# Side-chain recognition between a nanobody and a colicin D immunity protein domain

The target was a colicin D immunity protein domain-containing protein from Thermaceae, possibly a single domain of it, and the binder was a nanobody of 121 residues. Every structure and binding outcome described here was computed, not measured.

Target sequence: MFHPTRLTPYLELLEEFIADRLPADVFQAHLRTLWASDTTRYPLEVRRRLEHLVAYPDPAEGSSAVELKLEADRVRLELQDLFPG

Starting nanobody: QVQLVESGGGLVQAGGSLRLSCAASGYLSDNAYVGWFRQAPGKEREGVAAMRNDLGLTLYADSVKGRFTISRDKGKNTVYLQMDSLKPEDTATYYCAADWRGPGLDSIYQWGQGTQVTVSS

Residues are numbered sequentially along each chain, not by an antibody scheme. The starting design lay along a target helix bearing Glu67, Lys69, Leu70, Asp73, Arg74 and Leu77. Binder Tyr33, Ala50 and Leu59 gathered around Leu70, while binder Arg52 and Asp99 formed salt bridges with Asp73 and Arg74, respectively. The nanobody's framework reached target Asp20, Ser64 and Glu67, and its third binding loop, CDR3, extended to target Arg48, Arg49 and His52. This design was the first baseline, the best design so far against which each trial was compared.

Trial 1. Binder aspartate 106, a CDR3 residue with no lasting target contact, was changed to serine. Computed binding was essentially unaltered, and the baseline was kept. Serine found no partner either, and framework Ala61 lost its contact with target Ser64. The negative charge at 106 appeared dispensable in this setting.

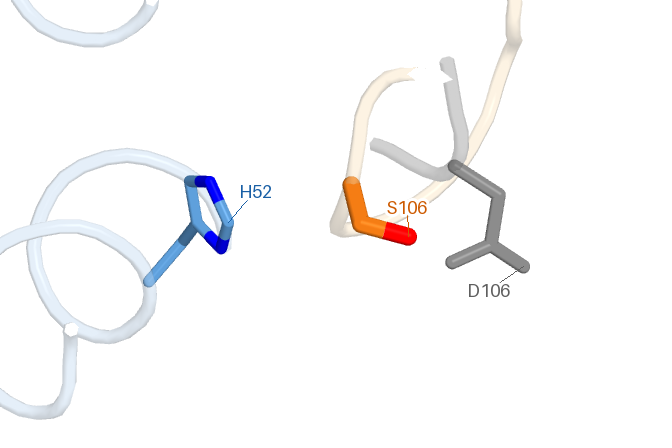
Aspartate 106 to serine near target His52, with the old side chain in gray, the new one in orange and the target in blue. Throughout, dashed lines are the polar contacts of just the one model drawn; the text counts only contacts that most of the models share.

Trial 2. Binder leucine 105, which rested against target Arg48, Arg49 and His52, was changed to valine. This likely made the nanobody neither a tighter nor a looser binder, and the baseline stood. The shorter valine made no steady contact, and binder Arg101 lost its salt bridge to target Asp81 and approached target Arg74. Leucine's packing apparently contributed little here.

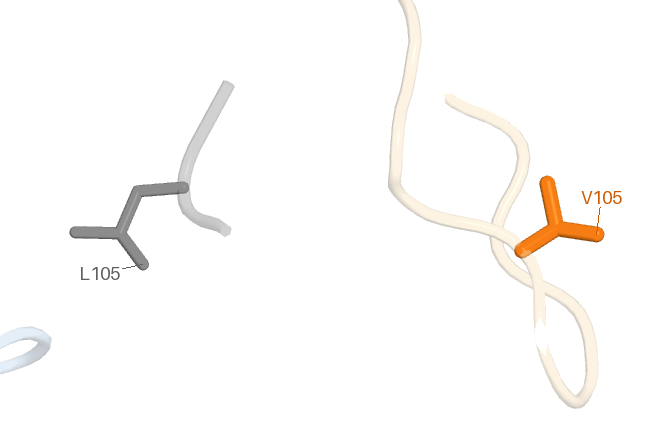
Leucine 105 to valine, with the old binder overlaid on the new pose and no target residue near enough to draw.

Trial 3. Binder arginine 52 was changed to valine, arginine 101 to alanine and glycine 104 to glutamine. Arg52, in CDR2, had paired with target Asp73 and touched Leu77; Arg101 had paired with Glu78 and Asp81; Gly104 had no regular partner. One would expect this variant to bind far more weakly than the baseline, and it was discarded. No reliable bound arrangement emerged. Removing both arginines from acidic partners was a plausible cause, though their shares could not be separated.

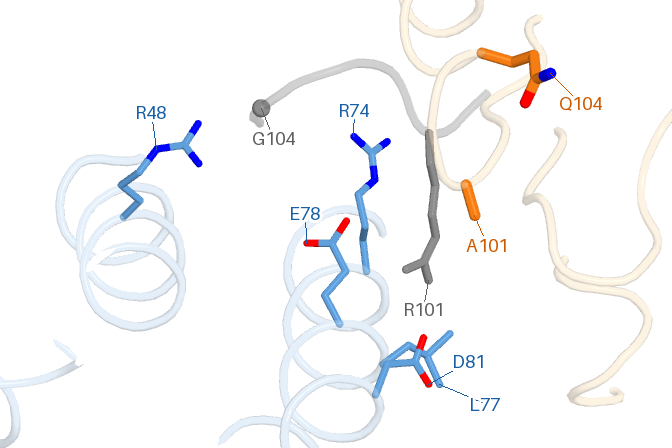
Arginine 101 to alanine and glycine 104 to glutamine, overlaid on the earlier pose beside target Arg48, Arg74, Glu78 and Asp81.

Trial 4. Binder tyrosine 33 and aspartate 99 were each changed to tryptophan, and glycine 104 to aspartate. Tyr33, in CDR1, had lain against target Leu70, Asp73 and Arg74, hydrogen bonding to Asp73 and the Arg74 backbone. Asp99 had paired with Arg74, while Gly104 was unengaged. Following these substitutions, predicted binding was much weaker, and they were dropped. The complex could not be modelled with confidence. Bulky indoles may have crowded the helix while reproducing neither the hydroxyl nor the carboxylate.

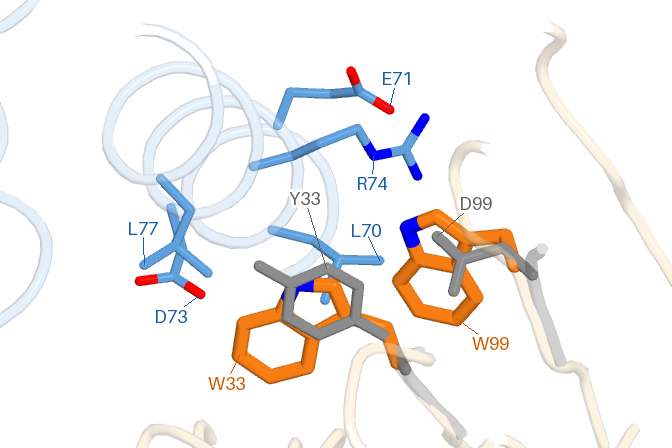
Tyrosine 33 and aspartate 99 to tryptophan, overlaid on the earlier pose near target Leu70, Asp73 and Arg74.

Trial 5. Binder serine 107, a CDR3 residue hydrogen bonded to target Arg74, was changed to threonine. This rendered the nanobody more potent in predicted binding, and the variant became the baseline. Threonine preserved the bond, while binder Arg101 exchanged target Asp81 for Glu71 and settled against Arg74. Threonine adds a methyl branch while keeping the hydroxyl, which may have steadied the loop.

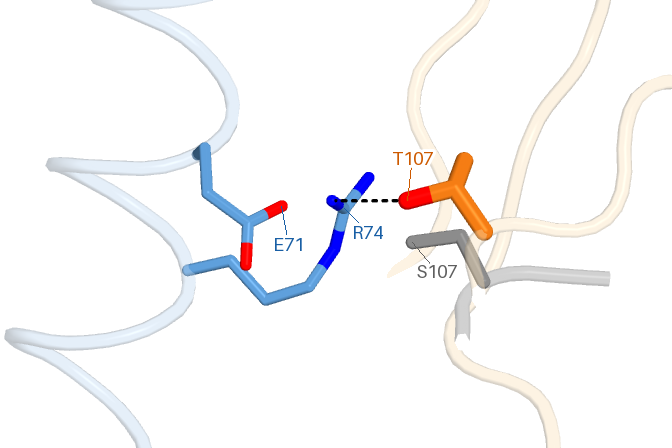
Serine 107 to threonine, with target Glu71 and Arg74.

Trial 6. Binder tyrosine 33 was changed to aspartate, leucine 59 to tyrosine and leucine 105 to phenylalanine. Tyr33 had engaged target Leu70, Asp73 and Arg74; Leu59, in CDR2, had covered Lys69 and Leu70; Leu105 had met Arg48, Arg49 and His52. Computed binding fell sharply, so the baseline was retained. There was no dependable pose. Aspartate would bring a like charge toward Asp73, and the new rings might have fitted poorly where leucines had sat.

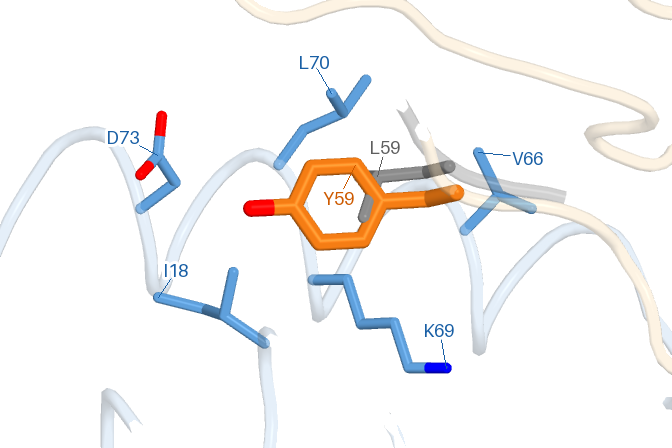
Leucine 59 to tyrosine, overlaid on the earlier pose near target Val66, Lys69 and Leu70.

Trial 7. Binder alanine 32 and tryptophan 100, neither in steady contact with the target, were each changed to leucine, and leucine 105, beside target Arg48, Arg49 and His52, to valine. The set likely made a tighter binder and was carried forward. Leu32, in CDR1, reached target Leu77, while Leu100 remained unengaged. Val105 kept leucine's partners and hydrogen bonded to His52 through its backbone. Binder Asp106 also bonded to His52, although Arg101 lost its Glu71 bridge. Since valine alone had made no evident difference in trial 2, the gain probably depended on the accompanying substitutions or on Thr107.

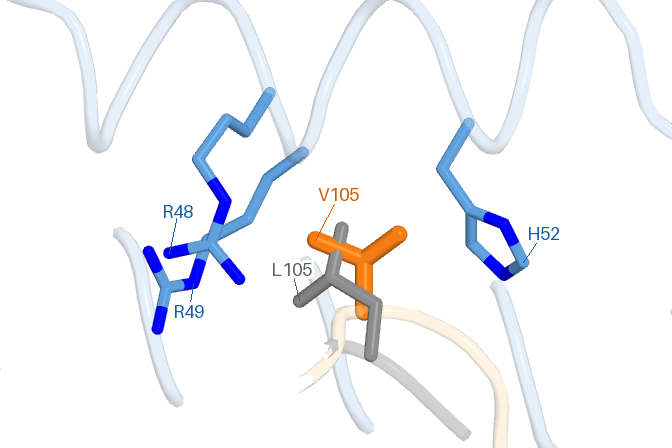
Leucine 105 to valine, with target Arg48, Arg49 and His52.

Trial 8. Binder tyrosine 33 was changed to arginine, arginine 52 to tyrosine and arginine 101 to aspartate. Tyr33 had covered target Leu70 and bonded to Asp73 and the Arg74 backbone, Arg52 had paired with Asp73, and Arg101 merely lay near the like-charged Arg74. One would expect far weaker binding from this variant, which was set aside. Its position on the target was uncertain. Exchanging ring and charge between 33 and 52 presumably disturbed the geometry around Asp73, though Asp101 might also have contributed.

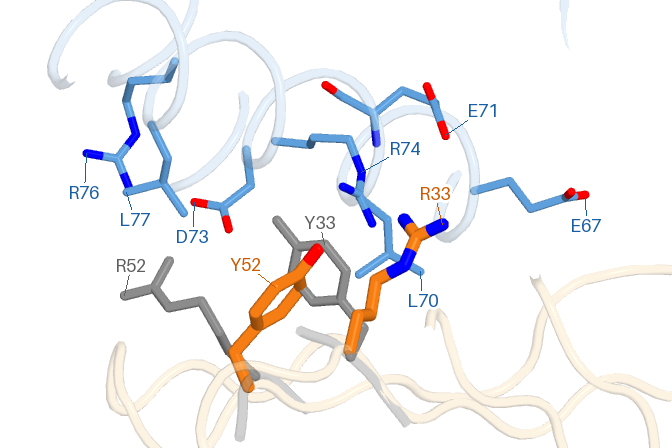
Tyrosine 33 to arginine and arginine 52 to tyrosine, overlaid on the earlier pose near target Leu70, Asp73, Arg74 and Arg76.

Trial 9. In CDR3, glycine 102 was changed to threonine, glycine 104 to serine and aspartate 106 to serine. Gly102 had been unengaged, Gly104 had grazed target Arg48, and Asp106 had hydrogen bonded to His52. Following these substitutions, the nanobody was predicted to bind more strongly, and it became the baseline. Thr102 and Ser104 made no steady contacts, and Ser106 only brushed His52 and Glu71, but the backbone of binder Thr107 gained a hydrogen bond to Glu71. Replacing flexible glycines may have helped organize the loop, though none of the substitutions could be credited individually.

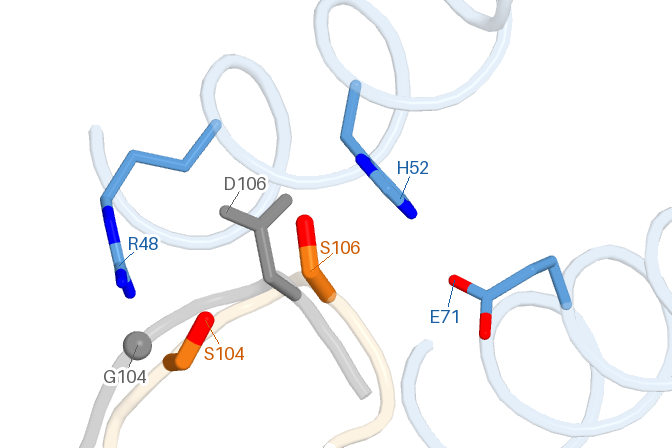
Aspartate 106 and glycine 104 to serine, with target Arg48, His52 and Glu71.

Trial 10. Binder leucine 59 was changed to isoleucine, valine 105 to glutamine and threonine 107 to alanine. Leu59 had lain on target Lys69 and Leu70, Val105 on Arg48 and His52, and Thr107 had hydrogen bonded to Glu71 and Arg74. The set rendered the nanobody less potent in modelled binding and was not adopted. Ile59 kept leucine's partners and added Val66, but Gln105 only skimmed Glu78, and Ala107 lost the hydrogen bonds. The CDR3 losses seemed the likelier cause.

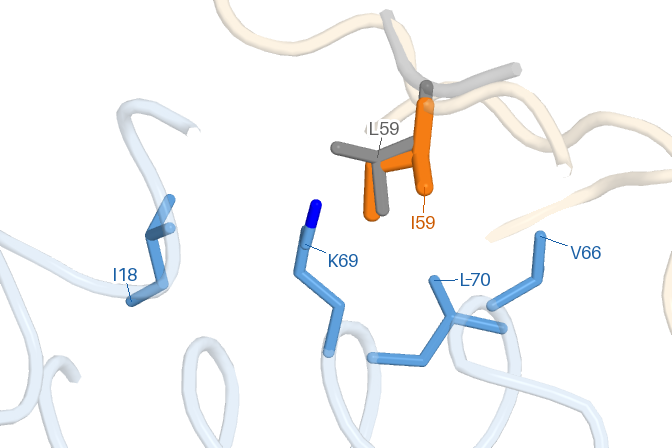
Leucine 59 to isoleucine, with target Ile18, Val66, Lys69 and Leu70.

Trial 11. Binder leucine 57 and aspartate 99 were each changed to tyrosine, and threonine 107 to leucine. Leu57, in CDR2, had touched target Ile18 and Asp73; Asp99 and Thr107 had both held Arg74, and Thr107 also Glu71. Computed binding was much weaker, leaving the baseline in place. No convincing complex formed. Arg74 would have lost both its counter-charge and a hydroxyl partner, a plausible explanation alongside the added bulk at 57.

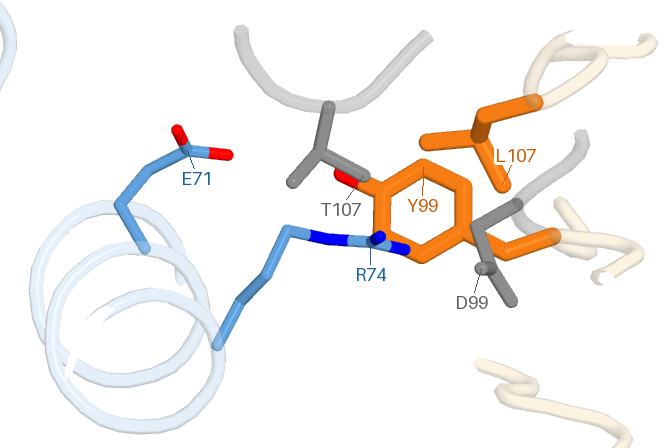
Threonine 107 to leucine and aspartate 99 to tyrosine, overlaid on the earlier pose with target Glu71 and Arg74.

Trial 12. Binder tyrosine 33 was changed to leucine, aspartate 99 to arginine and serine 106 to alanine. Tyr33 had engaged target Leu70, Asp73 and the Arg74 backbone, Asp99 had paired with Arg74, and Ser106 had lightly touched His52 and Glu71. These substitutions likely made a far looser binder and were rejected. Leu33 retained only Leu70, and Ala106 grazed Arg74. Arg99 bridged to Asp73, bonded to the Leu70 backbone and lay against Arg74, but the framework's bonds to target Ser64 and the Thr107 backbone bond to Glu71 disappeared. The new salt bridge apparently could not compensate for the disrupted network.

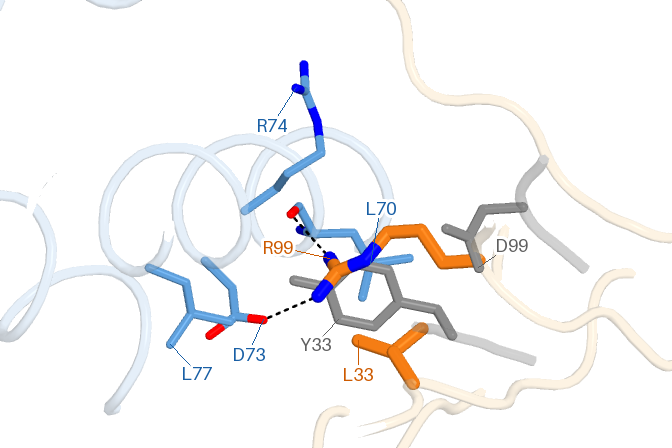
Tyrosine 33 to leucine and aspartate 99 to arginine, with target Leu70, Asp73, Arg74 and Leu77.

Trial 13. Binder tyrosine 33 and serine 106 were each changed to arginine, and tyrosine 109 to glycine. Tyr33 had sat on target Leu70 and Asp73, Ser106 had brushed His52 and Glu71, and Tyr109, in CDR3, had skirted Glu67, Leu70 and Glu71. One would expect this variant to bind much more weakly, and the baseline was unchanged. No trustworthy pose was obtained. Both rings near Leu70 were gone, and the added positive charges may have been unwelcome near Arg74.

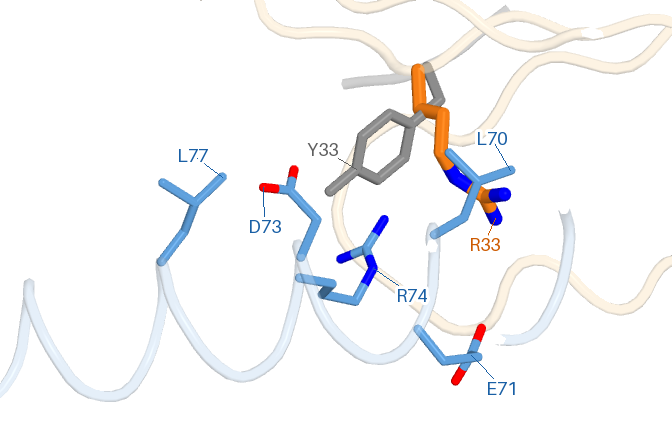
Tyrosine 33 to arginine, overlaid on the earlier pose near target Leu70, Asp73 and Arg74.

Trial 14. In CDR3, proline 103 was changed to isoleucine, threonine 107 to leucine and tyrosine 109 to lysine. Pro103 had grazed target Arg48, Thr107 had bonded to Glu71 and Arg74, and Tyr109 had lightly met Glu67, Leu70 and Glu71. Following these substitutions, predicted binding dropped steeply, and none was kept. The binding mode was unresolved. Leucine offers no side-chain hydrogen bond, and losing proline might also have loosened the loop.

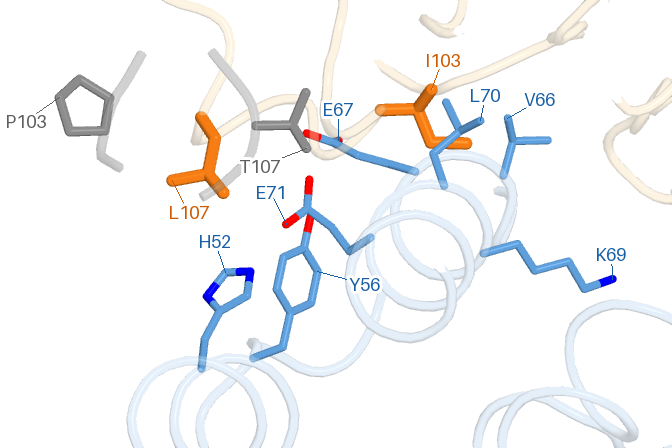
Threonine 107 to leucine and proline 103 to isoleucine, overlaid on the earlier pose near target His52, Glu67, Leu70 and Glu71.

Trial 15. Binder tyrosine 109, in marginal contact with target Glu67, Leu70 and Glu71, was changed to tryptophan. This rendered the nanobody neither more nor less potent in predicted binding, and tyrosine stayed. The indole settled against Leu70 without evident benefit, suggesting that this position accommodated either ring.

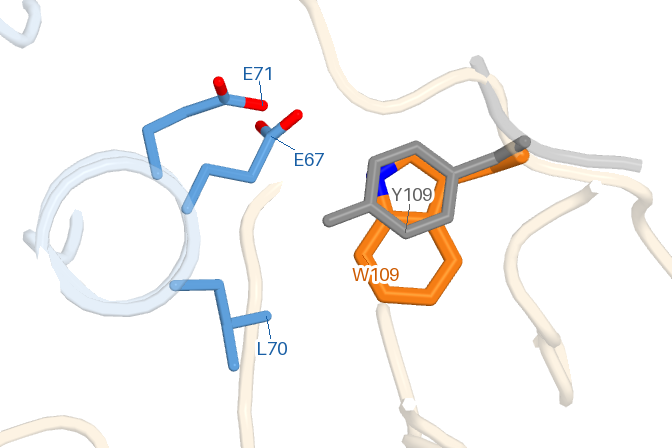
Tyrosine 109 to tryptophan, with target Glu67, Leu70 and Glu71.

Trial 16. Binder valine 34, a CDR1 residue without steady target contact, was changed to isoleucine. Computed binding was about the same, and the baseline remained. Isoleucine did not engage the target either, consistent with a conservative change outside the interface.

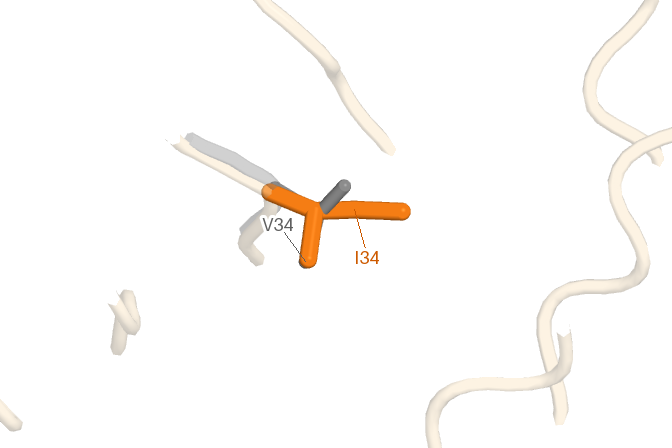
Valine 34 to isoleucine, with no target residue close enough to show.

The best design overall came from trial 9 and carried Leu32, Leu100, Thr102, Ser104, Val105, Ser106 and Thr107. Its interface was modelled with confidence, and its predicted binding was far stronger than that of the starting design.

Final nanobody: QVQLVESGGGLVQAGGSLRLSCAASGYLSDNLYVGWFRQAPGKEREGVAAMRNDLGLTLYADSVKGRFTISRDKGKNTVYLQMDSLKPEDTATYYCAADLRTPSVSTIYQWGQGTQVTVSS

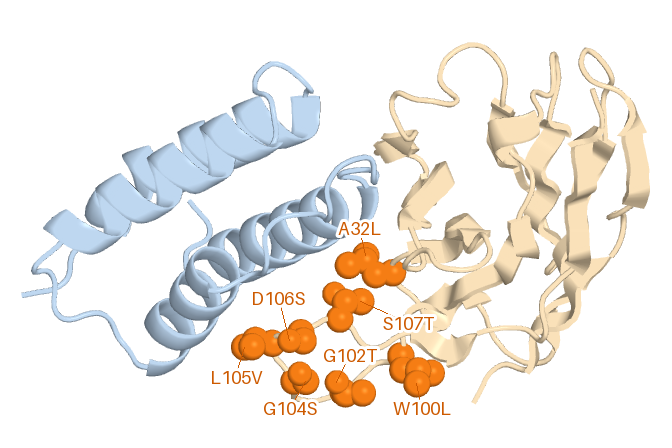
The final complex, with the target in pale blue, the binder in pale orange and the substituted side chains as orange spheres.

The predictions favored a binder that covered target Leu70 with nonpolar groups while satisfying the charges around it. Tyrosine at binder position 33 supplied both a ring for Leu70 and hydrogen bonding to Asp73 and the Arg74 backbone. Arginine at 52 complemented Asp73, aspartate at 99 complemented Arg74, and the small, hydroxyl-bearing threonine at 107 bonded to Glu71 and Arg74. Ala50, Leu57 and Leu59 completed the packing against the helix and target Ile18, and Val105 met Arg48 and His52. In the framework, Phe37 lay on target Glu67, Glu46 and Gly47 held Ser64, and Lys65 paired with Asp20, though none of these was varied.

The predictions disfavored replacing Tyr33, removing or reversing the charge at 52 or 99, and putting a nonpolar residue at 107, although each of these was tried only alongside other substitutions. They tolerated conservative changes at 34 and 109. The favored course was to preserve the polar network on the helix and refine the loops around it, chiefly CDR3.